Nanobody designs against an Algoriphagus acyl carrier protein

Target, acyl carrier protein from Algoriphagus (possibly a single domain of it): MNDFSKLRKAVGVFQLYGISLIGNQKKKNLFKDLQMDPVFINGLIFELELALQVEVENEIPLERISPILLIAKFLKNELLASWR

Starting binder, a 125-residue nanobody (VHH): QVQLQESGGGLVQAGGSLRLSCAASGRTSSLVAMGWFRKAPGKEREFVAAIDLGVEFAYYADSVKGRFAFSRDNAKNTVYLQMNSLKPEDTAVYYCVAATSDDIDVYDPNGYDYWGQGTQVTVSS

Backbone model:
């Protein structure tokens, strides 16, 4: 699966959860800012693993969990440095 | 169904800057990506840059990272490529491209459905 396709799939999962990736919203904390129950955050992570056909071993703590950090973790992609 | 019109090419001295524009018209709502390829004499078409139109995430060739930047007009289907610190090896015809496929490989010229006519960029030493 190429980089563009991976990003589009990840965006789709966030959209299913009603989570915006526009501008600064991709940096908002899922737990602190969006007040998502950890069960739903785990569900989101599972859906990302399923959509991208990967397993992610490392866990981002609730204190720092945001869409951009999850996407960076799953895609392992330096192109995220150019994403504003 | 989509027409791409490039502009902004020209002659510039090394170290200079140019800004390329690409306006898309027609049935543009199906576009998921736009980008730029370039062709220099004696070389194959080379990926320069592309942008995911939905989330405005940009992809760059290693040879242009830090020197070239995408931007977009908030109002319309126009993308810009700001080209700074230009070098003679940047001399080429630059083609605007656009794609409708959600699983396009942005680096592959064959993945793009629409191509502009091209605009010449010449960087003199």
């Amino acid at each position: 699966m190429n980089d563009f396709s991976k990003l589009r799939k990840a965006v789709g999962v966030f959209q299913l959860y009603g989570i915006s990736l526009i501008g600064n919203q991709k940096k908002k904390n899922l737990f602190k800012d969006l007040q998502m129950d950890p069960v739903f955050i785990n569900g989101l992570i599972f859906e990302l693993e399923l959509a991208l056909q990967v397993e992610v071993e490392n866990e981002i703590p609730l204190e720092r969990i945001s869409p951009i950090l999850l996407i960076a973790k799953f895609l392992k992609n330096e192109l995220l440095a150019s994403w504003r | 169904q989509v027409q791409l019109q490039e502009s902004g090419g020209g002659l510039v001295q090394a170290g200079g800057s140019l800004r390329l524009s690409c306006a898309a018209s027609g049935r543009t709502s199906s576009l998921v990506a736009m980008g730029w390829f370039r062709k220099a004499p004696g070389k194959e078409r080379e990926f320069v840059a592309a942008i995911d139109l939905g989330v405005e995430f940009a992809y760059y060739a290693d040879s242009v990272k830090g020197r070239f930047a995408f931007s977009r007009d908030n109002a319309k289907n126009t993308v810009y490529l700001q080209m700074n610190s230009l070098k003679p090896e940047d001399t080429a015809v630059y083609y605007c491209v656009a794609a409708t496929s959600d699983d396009i490989d942005v680096y592959d010229p064959n993945g793009y459905d629409y191509w502009g006519q091209g605009t010449q960029v010449t960087v003199s030493s």

All structures and binding changes reported here were computed rather than measured. Residues are numbered sequentially along each chain, not by an antibody numbering scheme.

The site comprised the target's N-terminal helix and a patch near its C-terminus. Target Phe4, on that helix, was surrounded by binder Val32 and Ala33 (CDR1), Asp52 and Tyr59 (CDR2), and Ile104 and Val106 (CDR3). Target Arg8 formed salt bridges with binder Asp52 and Asp102, while binder Val55 and Phe57 together covered target Leu7, Val11, Leu79 and Trp83. Each design was made from, and compared with, the current lead, initially the starting binder.

Design 1. D52S with S101G was expected to weaken binding. Binder Asp52 had rested against target Phe4 and paired with Arg8, whereas Ser101 in CDR3 had only grazed Phe4. The variant could not be placed reliably on the target. Serine is short and uncharged, so loss of the salt bridge was a plausible cause, although glycine may also have loosened CDR3. Neither edit was kept.

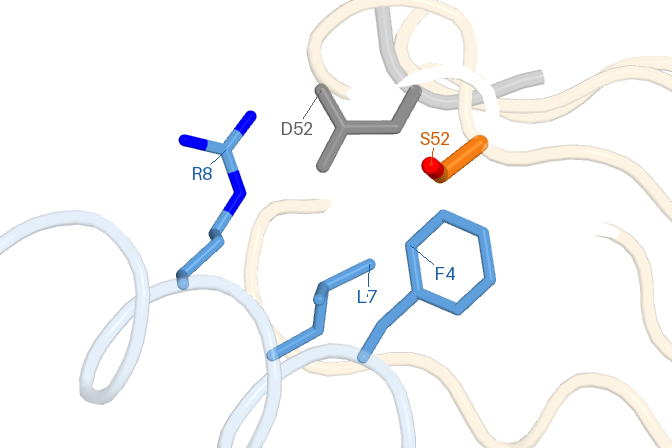
D52S near target Phe4, Leu7 and Arg8, with the old side chain in gray, the new one in orange and target residues in blue. Dashes in these pictures mark polar contacts in a single prediction; the text follows the consensus of the predictions, so the two can differ.

Design 2. For A58T, the predicted effect on binding was unfavorable. Binder Ala58 in CDR2 had made only marginal contact with target Ser82, and the threonine variant had no dependable docked arrangement. A β-branched side chain may have been awkward here, but so faint a contact did not explain the result. Alanine was retained.

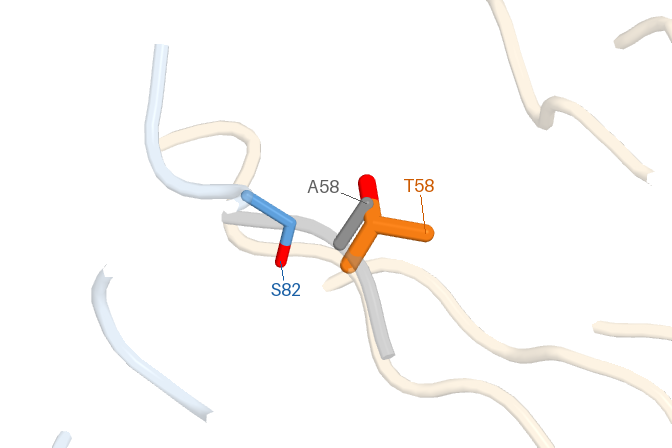
A58T beside target Ser82.

Design 3. The G54V and D105M variant was predicted to roughly preserve affinity. Binder Val54 lay against target Arg8 and Met105 against target Met1, where the original residues had only brushed Arg8 and Asn2. The binder shifted, bringing its Ile51 and Glu56 to target Trp83 and its Asp52 to Leu7. In exchange, binder Val32 left Phe4, and Val55 lost both its side-chain contact and its backbone hydrogen bond with Trp83. Gains and losses apparently canceled, and the current lead was unchanged.

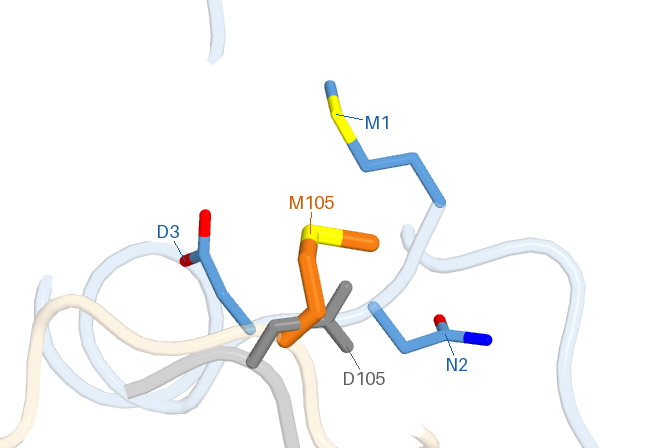
D105M near target Met1, Asn2 and Asp3, with the old binder laid onto the new pose.

Design 4. The modeled complex suggested that D52E tightened binding by a large margin. Binder Glu52 kept the aspartate's contact with target Phe4 and its salt bridge with Arg8, and also lay along Leu7 and the Arg8 side chain. The extra methylene probably let one residue supply both charge pairing and nonpolar contact on this helix face. Binder Val32 also reached Arg8, and Val55 gained contact with target Leu21 and a backbone hydrogen bond to Lys26. Backbone hydrogen bonds from binder Val55 to Trp83 and Asp103 to Asn2 were lost, as was the contact of binder Tyr59 with Leu79. This design became the current lead.

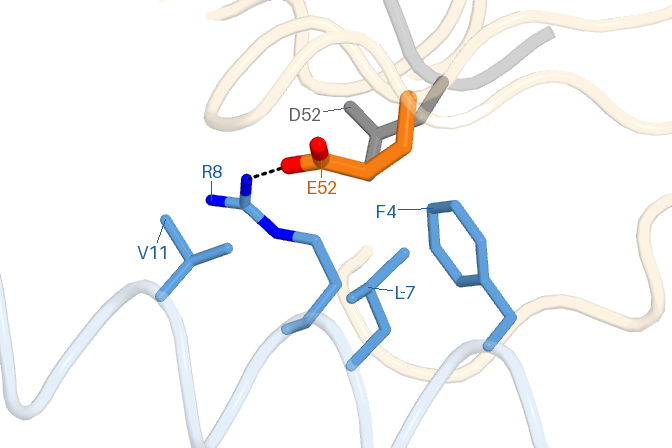
D52E among target Phe4, Leu7, Arg8 and Val11.

Design 5. F57I and I104M were evaluated together, and the binder was predicted to bind much more weakly than the current lead. Binder Phe57 had spanned target Leu7, Leu79 and Trp83. In a shifted pose, Ile57 kept Leu7 but otherwise faced Lys26, Ile68, Ile71 and Leu80. Binder Met104 still touched Phe4 but lacked the backbone hydrogen bond from Ile104 to target Asn2. Despite new contacts elsewhere, binder Val32 lost Phe4 and Arg8, and Glu52 no longer lay along Arg8. Hydrophobicity alone seemed insufficient to hold the arrangement, though the two edits could not be separated. Both were discarded.

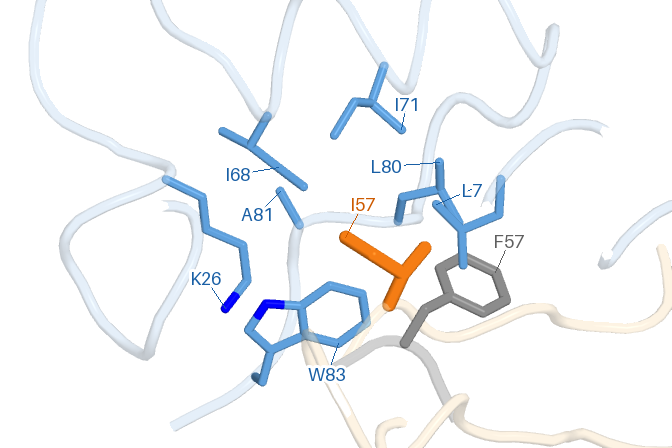
F57I with target Leu7, Lys26, Ile68, Ile71, Leu80 and Trp83.

Design 6. The binder carrying D102F and D105E was a far weaker predicted hit than the current lead. Binder Phe102 touched target Phe4 and Arg8 but could not form the aspartate's salt bridge. Binder Glu105 made fuller contact with target Asn2, while bringing its negative charge close to target Asp3. The pose moved, again separating binder Val32 from Phe4 and Arg8. The missing ion pair and the new repulsion could each have contributed, and neither edit was kept.

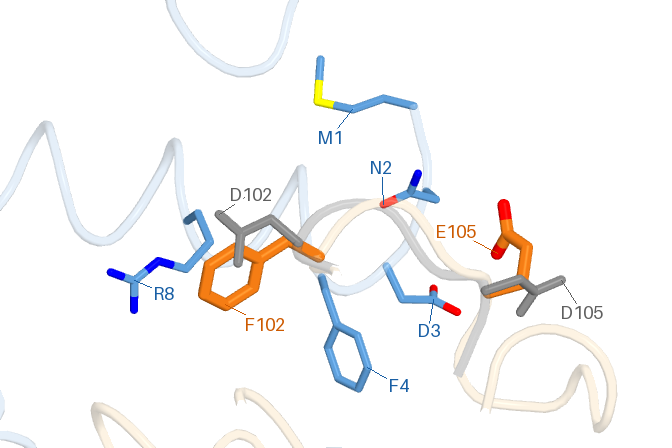
D102F and D105E near target Asn2, Asp3, Phe4 and Arg8, with the old binder laid onto the new pose.

Design 7. D102Q with D105T was expected to weaken binding greatly. The edits removed two negative charges from CDR3, and no trustworthy complex emerged. Glutamine can hydrogen-bond to arginine but cannot reproduce the ion pair between binder Asp102 and target Arg8. Because binder Asp105 had scarcely contacted target Asn2, position 102 was the likelier cause, though this was not isolated. The current lead stood.

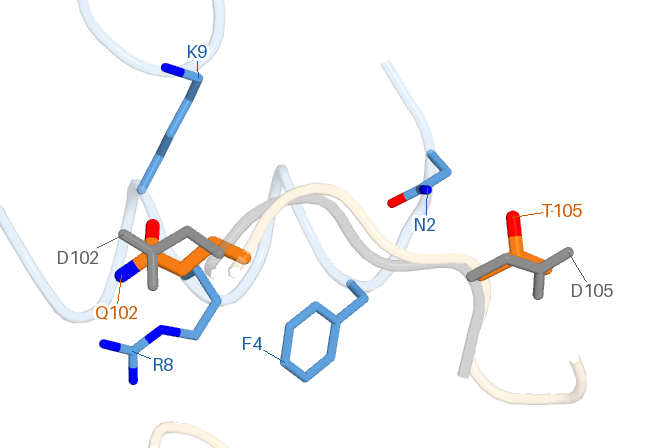
D102Q and D105T near target Asn2, Phe4, Arg8 and Lys9, with the variant laid onto the earlier design's pose.

Design 8. For S101K with V106L, the predicted effect was favorable. Binder Lys101, like the serine, only skimmed target Phe4, while Leu106 maintained the valine's contact with that ring. Leucine's longer reach may have improved the fit, but neither edit could be credited alone. The clearer changes were in CDR2: binder Glu56 gained a backbone hydrogen bond to target Trp83, Phe57 reached Leu80, and Ala58 settled against Trp83 as Val55 left it. Both edits joined D52E in the current lead.

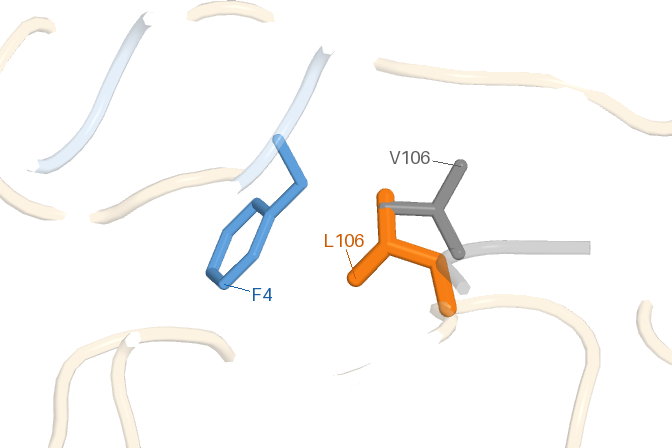
V106L beside target Phe4.

Design 9. The E52D and T100S variant was predicted to lower affinity sharply. Binder Glu52 had engaged target Phe4, Leu7 and Arg8, whereas Thr100 in CDR3 had no consistent target contact. The variant's position on the target was uncertain. Together with design 4, this suggested that position 52 needed glutamate's length as well as its charge, although an effect of Ser100 on the loop was not excluded. The edits were dropped.

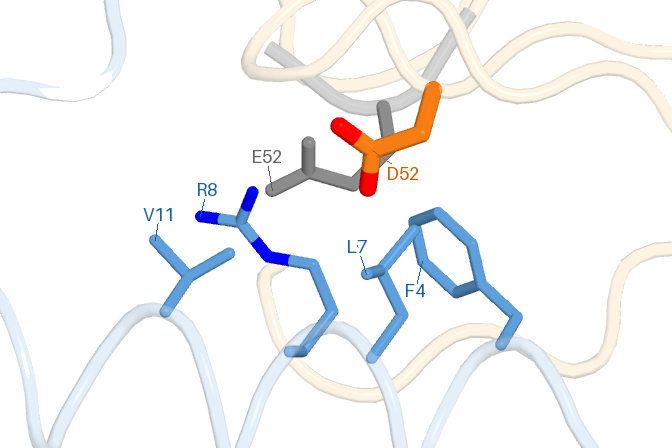
E52D among target Phe4, Leu7, Arg8 and Val11.

Design 10. Modeling suggested that I104W loosened binding considerably. Binder Ile104 had sat against target Phe4 with its backbone hydrogen-bonded to Asn2, and the tryptophan variant yielded no reliable pose. The broad indole ring probably did not fit among the side chains already surrounding Phe4. Isoleucine was retained.

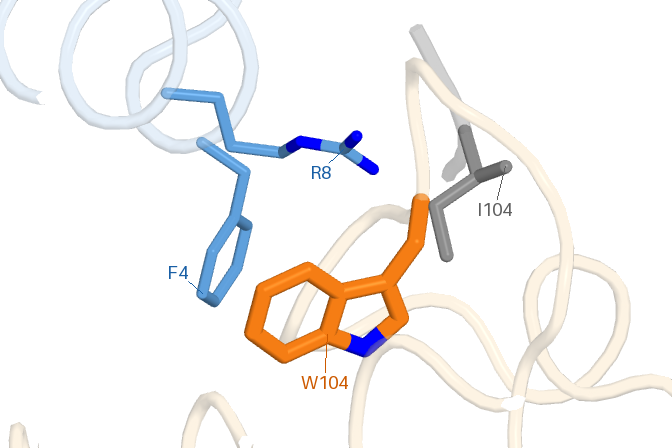
I104W near target Phe4 and Arg8.

Design 11. F57L was evaluated, and the binder was predicted to bind more weakly than the current lead. Binder Leu57 still reached target Leu7 and Trp83 but not Leu79 or Leu80. Its neighbors also lost their hold on Trp83, both the backbone hydrogen bond from Glu56 and the contact from Ala58. The phenyl ring appeared better shaped to bridge the N-terminal helix and the C-terminal patch, and it was kept.

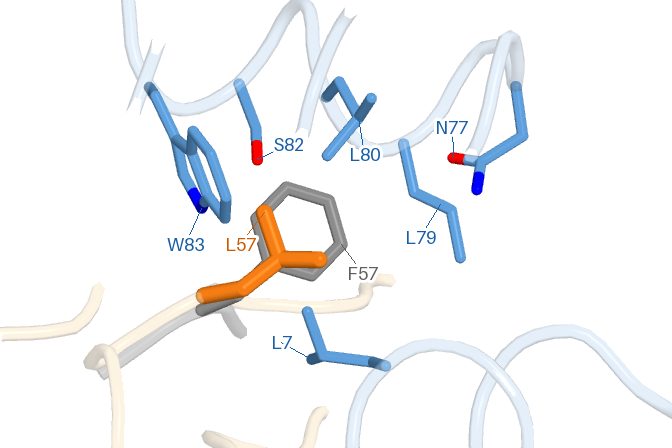
F57L among target Leu7, Leu79, Leu80 and Trp83.

Design 12. The binder carrying F57L and A58G was a much weaker predicted hit than the current lead. Binder Leu57 contacted target Leu7, Leu79 and Trp83 but missed Leu80. Binder Gly58 gave up the alanine's contact with Trp83 and formed a backbone hydrogen bond to target Ser82, while Glu56 again lost its bond to Trp83. The drop exceeded that for F57L alone, suggesting an added cost from glycine, perhaps through greater loop flexibility. Neither edit was adopted.

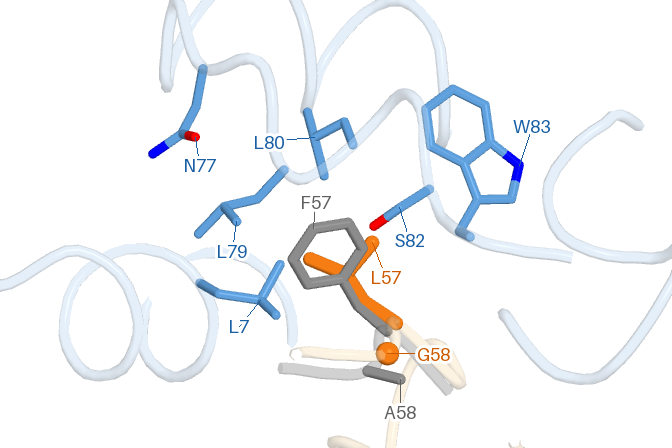
F57L and A58G near target Leu7, Leu79, Leu80, Ser82 and Trp83.

Design 13. D103E was expected to weaken binding markedly. Binder Glu103 in CDR3 made firmer contact with target Ser5 than the aspartate had. However, neighboring Asp102 lost its backbone hydrogen bond to Ser5, and binder Glu56 lost a salt bridge with target Lys26. The same lengthening that had helped at position 52 may here have nudged the binder out of register. Aspartate was retained.

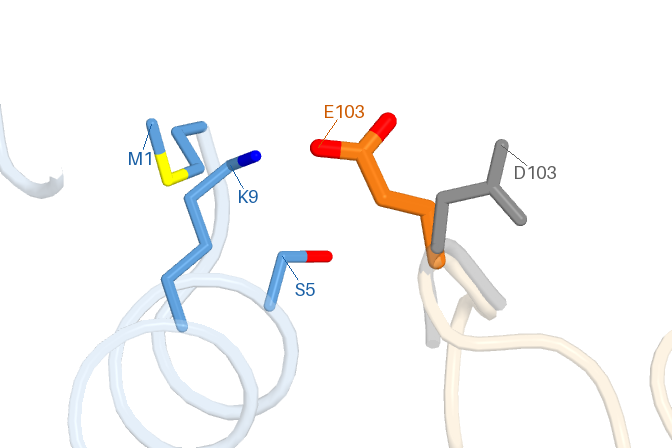
D103E near target Met1, Ser5 and Lys9.

Design 14. For Y59D with L106W, the predicted effect was strongly unfavorable. Binder Tyr59 had covered target Phe4 and Leu7, whereas Asp59 only grazed Leu79. Binder Trp106 touched both Phe4 and Leu7, but Val55 lost its contacts with target Leu7 and Lys26, and Glu56 lost Ile22. Placing a small charged group beside a hydrophobic surface was probably costly, and the bulky tryptophan may also have displaced CDR2. Their shares were unresolved, and both edits were discarded.

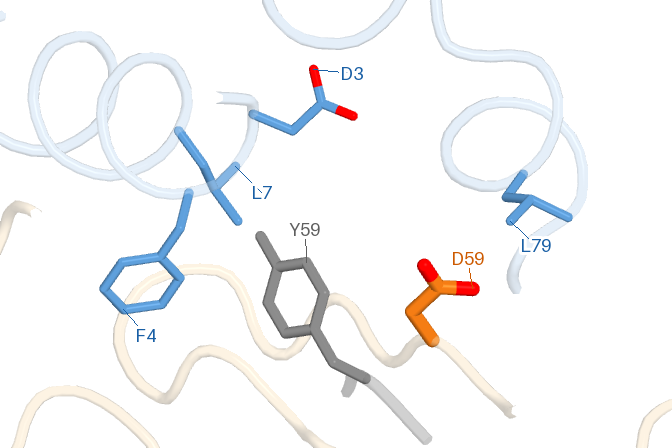
Y59D near target Asp3, Phe4, Leu7 and Leu79.

Design 15. Variant D102Y was predicted to lower affinity substantially. Binder Asp102 had lain against target Arg8, formed a salt bridge with it and made a backbone hydrogen bond to Ser5. With tyrosine, the binder could not be docked convincingly. An aromatic ring can stack on arginine, but this apparently did not substitute for the charge pair. The current lead was unchanged.

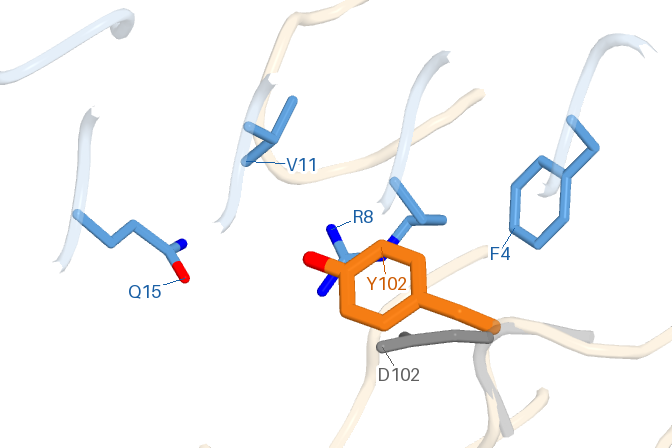
D102Y near target Phe4, Arg8, Val11 and Gln15, with the variant laid onto the earlier design's pose.

Design 16. The model suggested that D102F alone loosened binding greatly. Phenylalanine likewise removed the carboxylate facing target Arg8, and no well-defined complex was obtained. The edit was thus unfavorable even without the D105E of design 6. Since glutamine, tyrosine and phenylalanine all lack the negative charge, its loss was the simplest common explanation. Asp102 was retained.

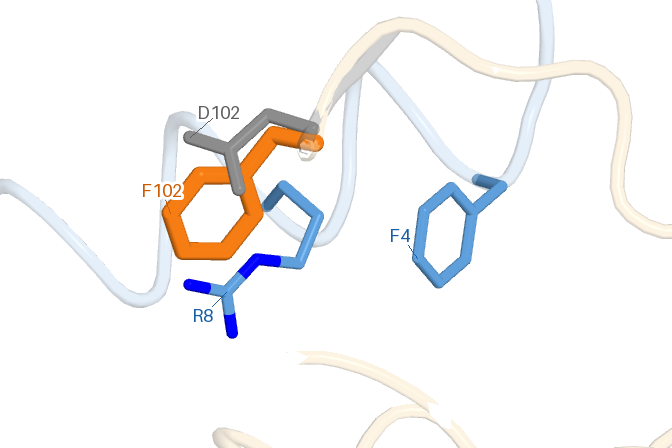
D102F near target Phe4 and Arg8, with the variant laid onto the earlier design's pose.

The best binder overall was design 8, carrying D52E, S101K and V106L. It had a confidently modeled interface and was predicted to bind far better than the starting binder.

Final sequence: QVQLQESGGGLVQAGGSLRLSCAASGRTSSLVAMGWFRKAPGKEREFVAAIELGVEFAYYADSVKGRFAFSRDNAKNTVYLQMNSLKPEDTAVYYCVAATKDDIDLYDPNGYDYWGQGTQVTVSS

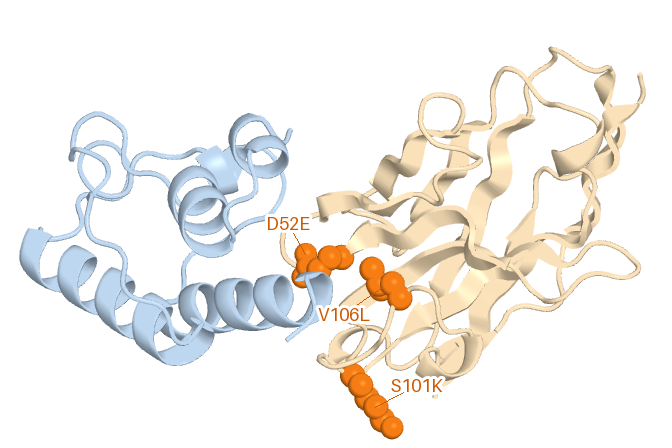
The final complex, with the target in pale blue, the binder in pale orange and side chains that differ from the start as orange spheres.

The predictions favored a binder that enclosed target Phe4 in nonpolar side chains and met target Arg8 with two acids. Binder Val32, Ala33, Tyr59, Ile104 and Leu106 surrounded Phe4. Of the acids, Glu52 had the length to contact Phe4 and Leu7 as well, and Asp102 also held Ser5 through a backbone hydrogen bond. CDR2 carried the rest of the interface: aromatic Phe57 bridged target Leu7, Leu79, Leu80 and Trp83, small Ala58 sat against Trp83, and Val55 and Glu56 engaged target Leu21 to Gly23 and Lys26.

The predictions disfavored removing either charge facing Arg8, replacing Phe57 with an aliphatic residue, putting threonine or glycine at 58, lengthening Asp103, or introducing tryptophan at 104. Aspartate at 59, tryptophan at 106 and a longer acid at 105 near target Asp3 were also suspect, though each was tested only alongside another edit. Added contacts were not enough for a predicted gain when they came at the expense of the existing hold on Phe4, Arg8 or Trp83.